The target is a minor capsid protein from Carnobacterium, and the sequence shown may be just one domain of it. The binding site is made mostly of strands and loops, with a little helix, and it mixes hydrophobic side chains with polar and charged groups.

Target sequence: MDFYESLSKFLTDNLVLTSINDRILFEPSFNNDKDISILDAPSSNDSRYYNTDTTYHLVVQILVKNTNQHTAYQESMQIYQLLDMLPIMKDGKLLTIKSENSSFIFNSSEGYTLPRKIEKTEHDAYIYSMLIKASILIKK

The starting design, an 88-residue minibinder: DAEEEAFAREMYKAMKRSPKAREIFHNMLLEYAQRKTGATEGDMTLEDINFLFERTDDEEELVRFLRKLAGYLLENFSDAELAALVNQ

Structure prediction before any mutation:
Amino acid sequence: MDFYESLSKFLTDNLVLTSINDRILFEPSFNNDKDISILDAPSSNDSRYYNTDTTYHLVVQILVKNTNQHTAYQESMQIYQLLDMLPIMKDGKLLTIKSENSSFIFNSSEGYTLPRKIEKTEHDAYIYSMLIKASILIKK
Amino acid sequence: DAEEEAFAREMYKAMKRSPKAREIFHNMLLEYAQRKTGATEGDMTLEDINFLFERTDDEEELVRFLRKLAGYLLENFSDAELAALVNQ
Repeated sequence: MDFYESLSKFLTDNLVLTSINDRILFEPSFNNDKDISILDAPSSNDSRYYNTDTTYHLVVQILVKNTNQHTAYQESMQIYQLLDMLPIMKDGKLLTIKSENSSFIFNSSEGYTLPRKIEKTEHDAYIYSMLIKASILIKK
Repeated sequence: DAEEEAFAREMYKAMKRSPKAREIFHNMLLEYAQRKTGATEGDMTLEDINFLFERTDDEEELVRFLRKLAGYLLENFSDAELAALVNQ
């Protein structure tokens, strides 16, 4: 299941994100002035409790790191607002997160916690963190 | 919005029971896309819609999906088109 990779492609295809260094990371940023990371969220709820054999409820953490605090905040809010609305009709078509290897079908996503500053690093970079809920159907 | 919720549940009932309703729903999305942009595809195929409605065990998940689109459909399609979908 390629949800994180598909989410990464969806974000870069639909937003202008200057906080990306080379690519969206699937690990925390280390020593860069900017990065965007998609991580497994520490579950404050048992997301597995609502899963079935075919439907998964995922909580992902998205971090936006930038030495420019305004940019870190604005891009974090752009990501949050887009994912809070999915799926949507945009420019006359259904916009959704599509699996590149057909391993899942996206149902919906919504914001869970708004972006908030979690730390200013020792290297003067700001990190905004959000949690996003997604519902997907696993293909087997 | 109560109207959107009610419409989403009517769509759910029709699409859960009727492959024809799923075809109508998919064609409405494609038709709107074609009219507005000339697009011939979206991110979701009829196969995806069939799989979603055949394999999802949770009614509320499907209603939530449809509710995200209900306002858009109500605003952009005629009463006759909407009735053709939900009366399947």

In the starting complex, the binder's second helix lies along a target loop carrying Met89 and Gly92. Its third helix covers target Ile105 and Leu137, and its fourth reaches target His57, Pro87 and Asn107. All structures and outcomes here are computed predictions rather than measurements, and real binding may differ.

Each mutant is made from the best design so far, called the parent, and compared with it. Mutations always refer to the binder.

## Mutant 1: L69A

Leu69, in the binder's fourth helix, rests against target Pro87, Met89 and Leu94. Cut back to alanine, it gives a mutant that underperforms in silico, and leucine stays. The mutant cannot be placed reliably on the target, so its contacts are unknown. A methyl group is probably too small to fill this hydrophobic patch.

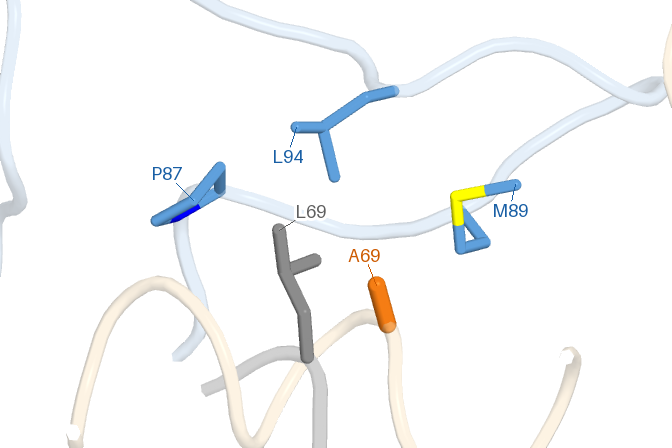
L69A beside target Pro87, Met89 and Leu94, with the old side chain in gray, the new one in orange and target residues in blue. Each close-up shows one of several predicted models, with close polar atoms joined by dashes; only those that persist from model to model count as bonds in the text.

## Mutant 2: M44I

Binder Met44, a loop residue touching target Leu94, becomes the branched isoleucine. The mutation is predicted to be tolerated, with no gain, and is not kept. Ile44 still meets Leu94, suggesting that either hydrophobic side chain can serve, although binder Lys68 loses its hydrogen bond to the backbone of target Asp84.

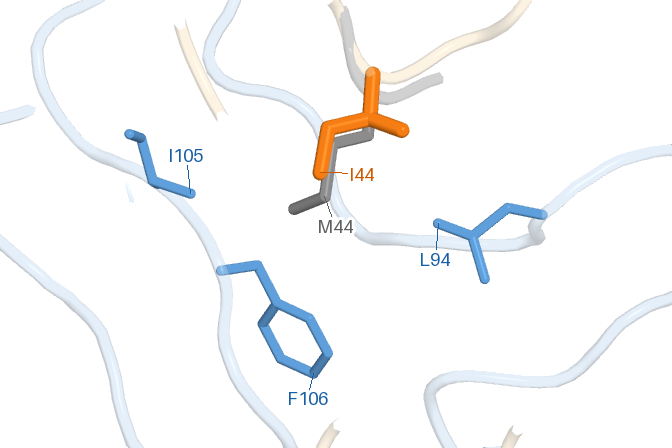
M44I with target Leu94, Ile105 and Phe106.

## Mutant 3: D48M

In the third helix, binder Asp48 lies against target Ile105 and forms a salt bridge with target Lys139. With methionine there, the mutant ranks lower and is set aside. No dependable arrangement of the complex emerges, but an uncharged side chain cannot form the salt bridge, which is a plausible cause.

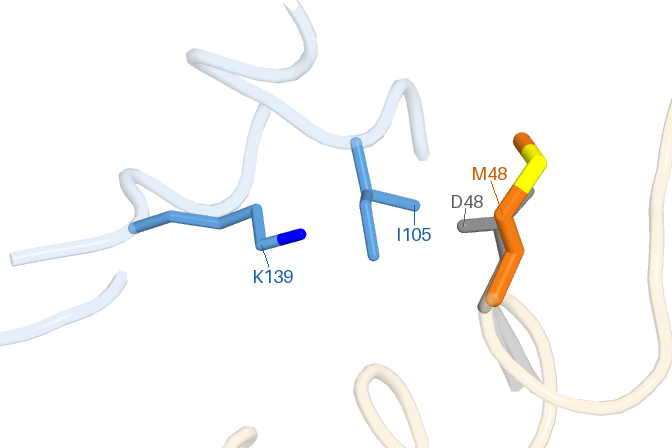
D48M with target Ile105 and Lys139.

## Mutant 4: R64Q

Glutamine replaces binder Arg64, a fourth-helix residue that only grazes target Ser108. The mutant scores about level with the parent, which stays. Gln64 makes no lasting target contact. Binder Asp43 also leaves target Thr96, and binder Lys68 loses its hydrogen bond to the target's Asp84 backbone. None of these interactions seems essential here.

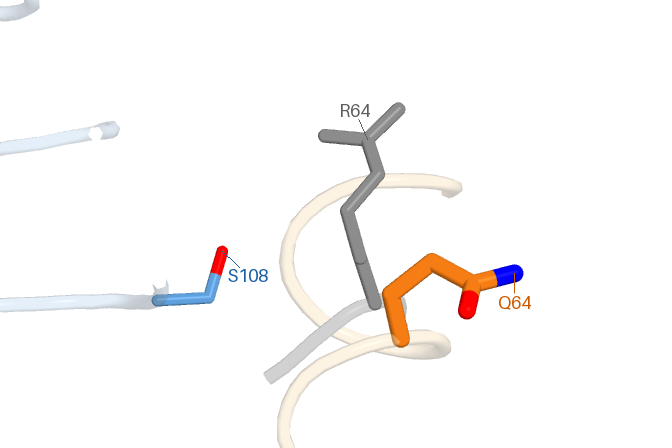
R64Q with target Ser108.

## Mutant 5: R55N

Binder Arg55, in the third helix, leans on target Leu137. Changing it to the shorter, neutral asparagine leaves the ranking much as it was, so arginine is retained. Asn55 only brushes target Thr55 and Leu137, a lighter contact that this parent can apparently afford.

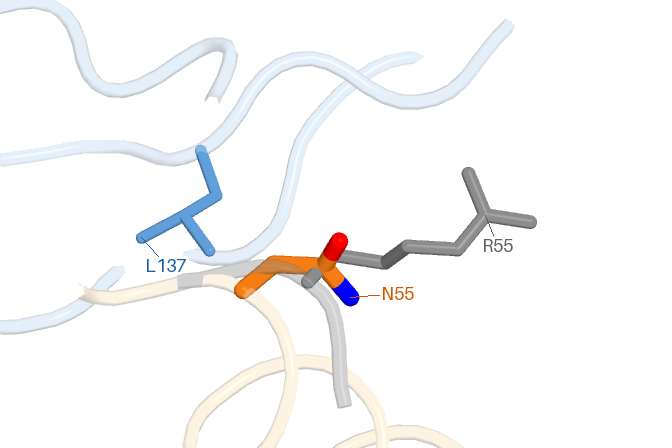
R55N with target Leu137.

## Mutant 6: E61D

Glu61, in the binder's fourth helix, lies against target Thr55 and His57, hydrogen-bonds to target His57 and Ser135, and makes a backbone hydrogen bond to target Asn107. Aspartate keeps the charge but is one methylene shorter. This mutant comes out far ahead in the prediction and becomes the parent.

Asp61 retains the hydrogen bonds to His57 and Asn107 and gives up the other contacts. Meanwhile, binder Ala33 takes over from binder Lys36 against target Gly92. The shorter acid may reach His57 with less strain and less flexibility to lose, though the contacts alone do not explain so large a gain.

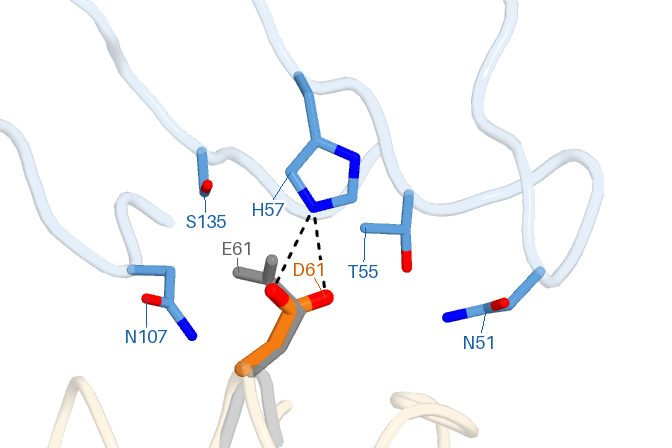
E61D with target Asn51, Thr55, His57, Asn107 and Ser135.

## Mutant 7: D43P

Proline replaces binder Asp43, a loop residue in contact with target Thr96. The mutation is predicted to be damaging and is dropped. Pro43 sits against target Met89 and Leu94, and contacts shift across the interface. Binder Tyr32, Lys36 and Asp61 gain interactions, but binder Leu29 loses target Met89 and binder Leu69 loses target Ile88 and Leu94. Proline's rigid backbone may redirect the loop at the expense of these leucines.

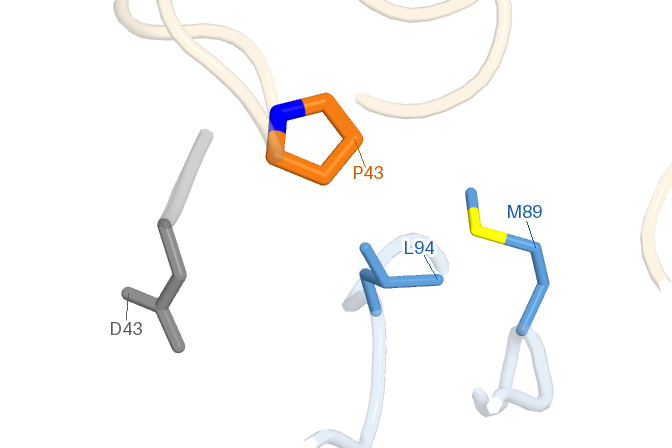
D43P, with the old binder laid onto the new pose, beside target Met89 and Leu94.

## Mutant 8: D58S

Binder Asp58 occupies a loop and has no persistent contact with the target. A serine mutant ranks alongside the parent and is not carried forward. Ser58 is just as detached, which probably explains why the charge matters little. Elsewhere, binder Arg64 meets target Ser108 and binder Ala33 leaves target Gly92.

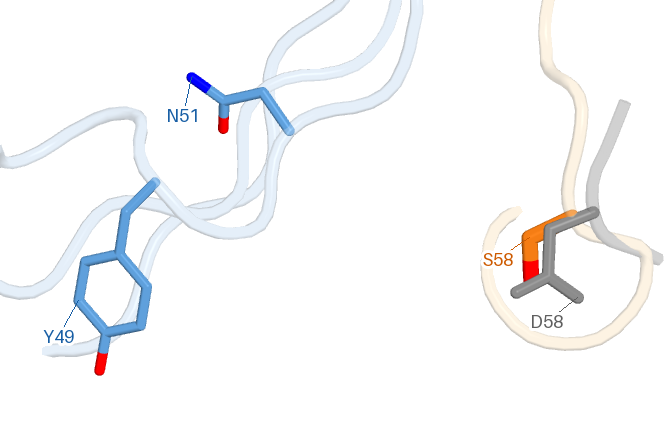
D58S with target Tyr49 and Asn51.

## Mutant 9: R55N

Binder Arg55, still against target Leu137, is again changed to asparagine, now in a parent carrying E61D. The mutant scores below that parent, and arginine stays. Asn55 keeps the contact with Leu137, while binder Asp43 loses target Thr96 and binder Lys36 replaces Ala33 at target Gly92. These shifts offer no clear cause, but the two R55N results suggest that a mutation's effect can depend on the rest of the design.

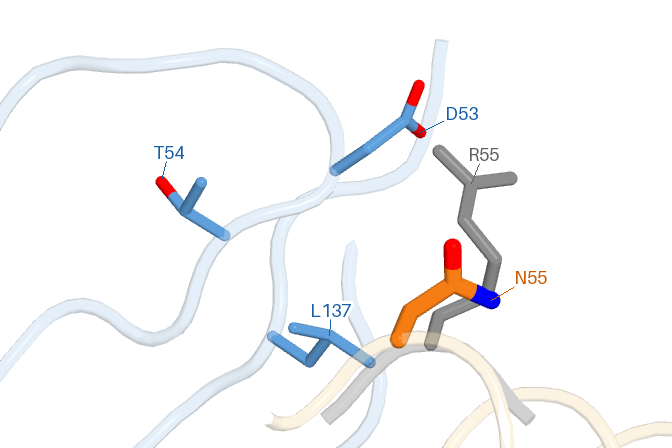
R55N with target Asp53, Thr54 and Leu137.

## Mutant 10: D57N

Binder Asp57, a loop residue in glancing contact with target Thr52, becomes its neutral counterpart, asparagine. The prediction shows little difference, and the parent is unchanged. Asn57 has no consistent partner on the target, so the charge at this peripheral position seems dispensable.

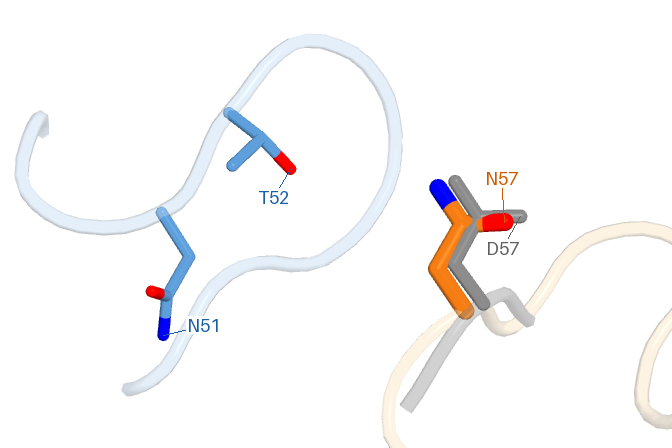
D57N with target Asn51 and Thr52.

## Mutant 11: Y72F

Tyr72, in the binder's fourth helix, lies against target Met89. Phenylalanine keeps its ring and removes the hydroxyl. The mutant outperforms the parent in silico and takes its place.

Phe72 still contacts Met89. Nearby, binder Tyr32 gains contact with Met89 as binder Leu29 eases away, and binder Lys36 replaces Ala33 at target Gly92. Methionine pairs well with aromatic rings, and a less polar ring may suit this spot because it has no hydroxyl to strip of water.

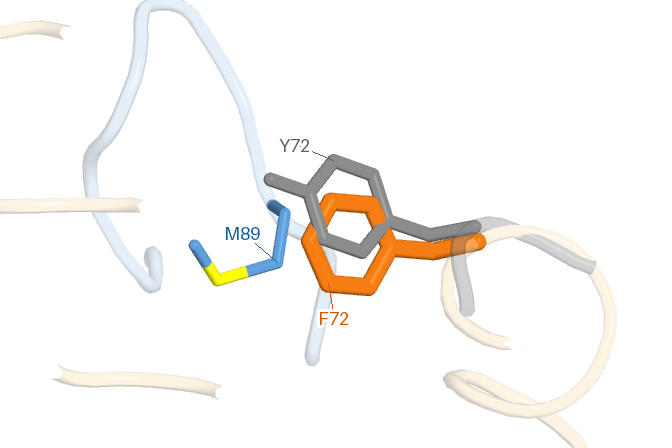
Y72F with target Met89.

## Mutant 12: L29S

Binder Leu29, in the second helix, now only skims target Met89 and Leu94. With small, polar serine in its place, the mutant ranks far lower and is discarded. Ser29 stays faintly in touch with Met89. Binder Asp43 gains a hydrogen bond to the backbone of target Thr96, and binder Arg64 meets target Ser108.

The target contacts do not account for such a drop. Leucine may instead support the binder's own hydrophobic core and helix, jobs for which serine is poorly suited.

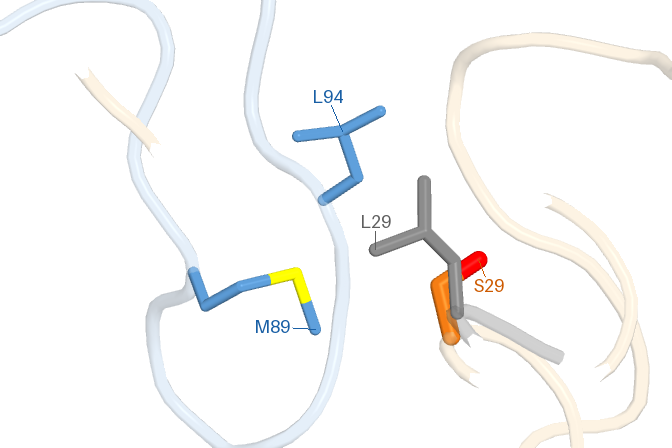
L29S with target Met89 and Leu94.

## Mutant 13: D43V

In this parent, the binder's loop residue Asp43 lightly touches target Lys93, Leu94 and Lys98. Valine is predicted to be tolerated without advantage, so aspartate remains. Val43 grazes target Met89, Gly92 and Leu94, and binder Gly42 gains a main-chain hydrogen bond with the Leu94 backbone. Although the parents differ, this suggests that the earlier penalty arose from proline itself more than from losing the acid.

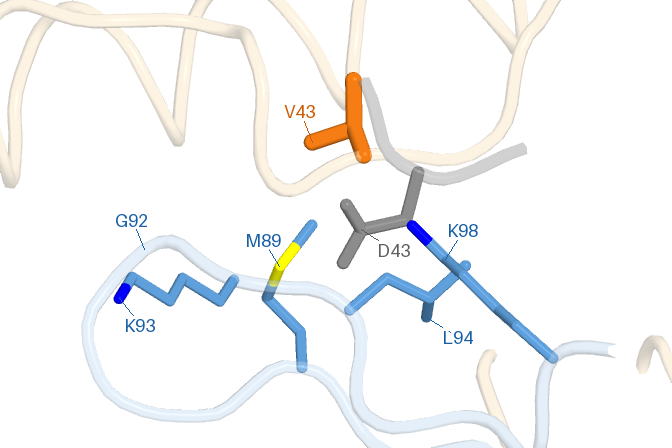
D43V with target Met89, Gly92, Lys93, Leu94 and Lys98.

## Mutant 14: T37A

Alanine replaces binder Thr37, a second-helix residue in marginal contact with target Asp91 and Gly92. The mutant comes out about even and is not adopted. Ala37 touches the same residues just as lightly, so threonine's extra atoms appear to add little. Binder Asp57 loses its hydrogen bond and packing with target Thr52 at no evident cost.

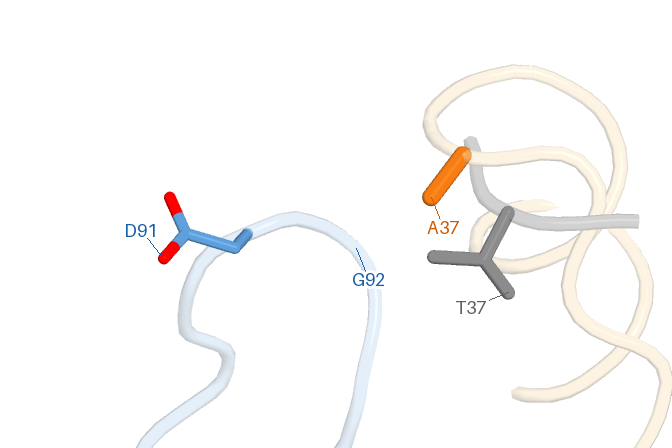
T37A with target Asp91 and Gly92.

## Mutant 15: F51L

Phe51, in the binder's third helix, spans target Ile105, Leu137 and Lys139. Leucine is smaller but still hydrophobic. The mutation is predicted to be advantageous and is carried forward.

Leu51 keeps only the contact with Ile105, and binder Lys36 leaves target Gly92. A smaller footprint does not itself explain the gain. Leucine may simply fit between the helix and the target's strands more easily than a broad, rigid ring.

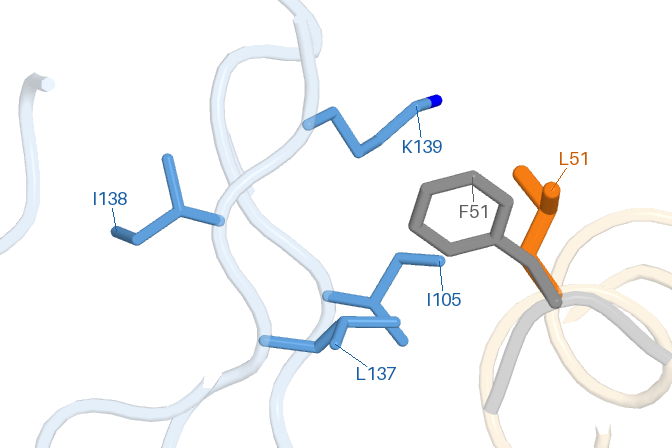
F51L with target Ile105, Leu137, Ile138 and Lys139.

## Mutant 16: G42L

Binder Gly42 sits in a loop without any stable target contact. Given a leucine there, the mutant scores above the parent and succeeds it.

Leu42 settles against target Leu94, which binder Met44 gives up, and binder Lys36 and Thr37 close in on target Gly92. Hydrogen bonds are lost between binder Asp57 and target Thr52, and between binder Lys68 and the target's Leu86 backbone. The new hydrophobic contact probably helps seat this part of the binder on the target loop.

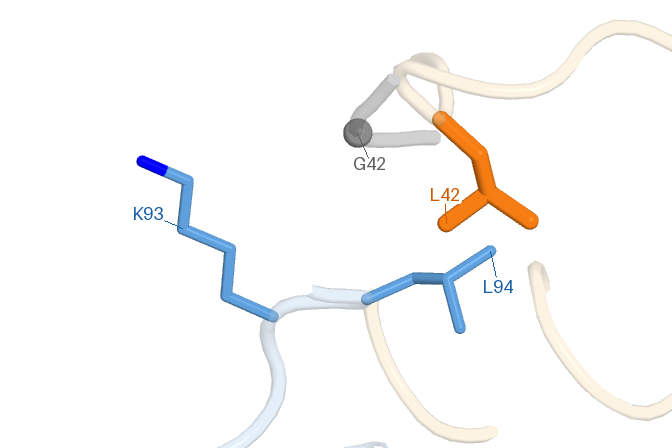
G42L with target Lys93 and Leu94.

## Mutant 17: L62H

Binder Leu62, in the fourth helix, just reaches target Asn107. Its histidine mutant ranks about equal to the parent, and leucine is kept. His62 has no sustained target contact, while binder Asp61 gains a hydrogen bond to target Ser135 and binder Arg64 a salt bridge with target Glu110. Such polar pairs may add little because water competes for them.

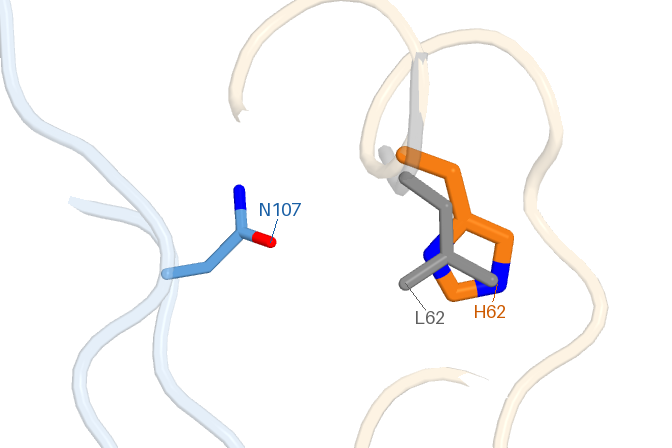
L62H with target Asn107.

## Mutant 18: Y32W

Tyr32, in the binder's second helix, covers target Met89 and Gly92. With the larger tryptophan, the mutant performs much like the parent in silico, so tyrosine stays. Trp32 covers the same residues, suggesting that either ring will do. Binder Thr37 gains a hydrogen bond to the backbone of target Gly92, perhaps offset by binder Leu42 parting from target Leu94.

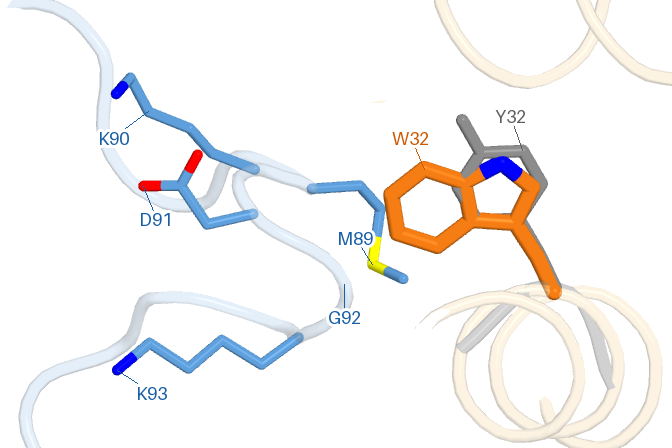
Y32W with target Met89, Lys90, Asp91, Gly92 and Lys93.

## What this target wants from a binder

The best design overall is G42L/F51L/E61D/Y72F. It ranks far higher than the starting design, and its interface is predicted with confidence.

Final sequence: DAEEEAFAREMYKAMKRSPKAREIFHNMLLEYAQRKTGATELDMTLEDINLLFERTDDEEDLVRFLRKLAGFLLENFSDAELAALVNQ

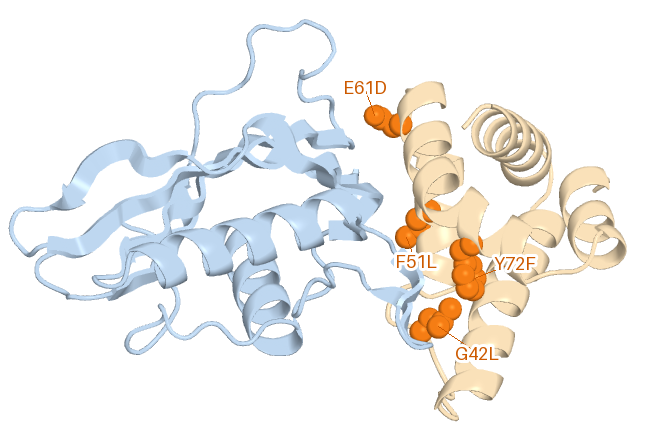
The whole final complex, with the target in pale blue, the binder in pale orange and the side chains that differ from the start as orange spheres.

Around the target stretch from Pro87 to Leu94, the predictions favor hydrophobic cover. Binder Leu69 meets target Pro87 and Ile88, binder Leu29, Tyr32 and Phe72 gather around target Met89, and binder Leu42 reaches target Leu94. Phenylalanine is preferred to tyrosine at binder position 72, whereas position 32 accepts tyrosine or tryptophan.

Along the target's strands, the predictions favor compact side chains at two binder positions: leucine over phenylalanine at 51, against target Ile105, and above all aspartate over glutamate at 61, hydrogen-bonded to target His57 and Asn107. Binder Asp48 supplies an acid for target Lys139, and binder Leu52 and Arg55 cover target Leu137. Binder Phe65 and Lys68 also sit in the modelled interface around target Pro87, though no mutant tests them.

The changes to avoid in the binder, according to the predictions, are serine at 29, alanine at 69, methionine at 48, proline at 43 and, once Asp61 is present, asparagine at 55. The substitutions tried at binder positions 37, 44, 57, 58, 62 and 64 make little difference. Overall, the predictions favor well-fitted leucines and aromatic rings, together with correctly placed acids, over simply adding contacts.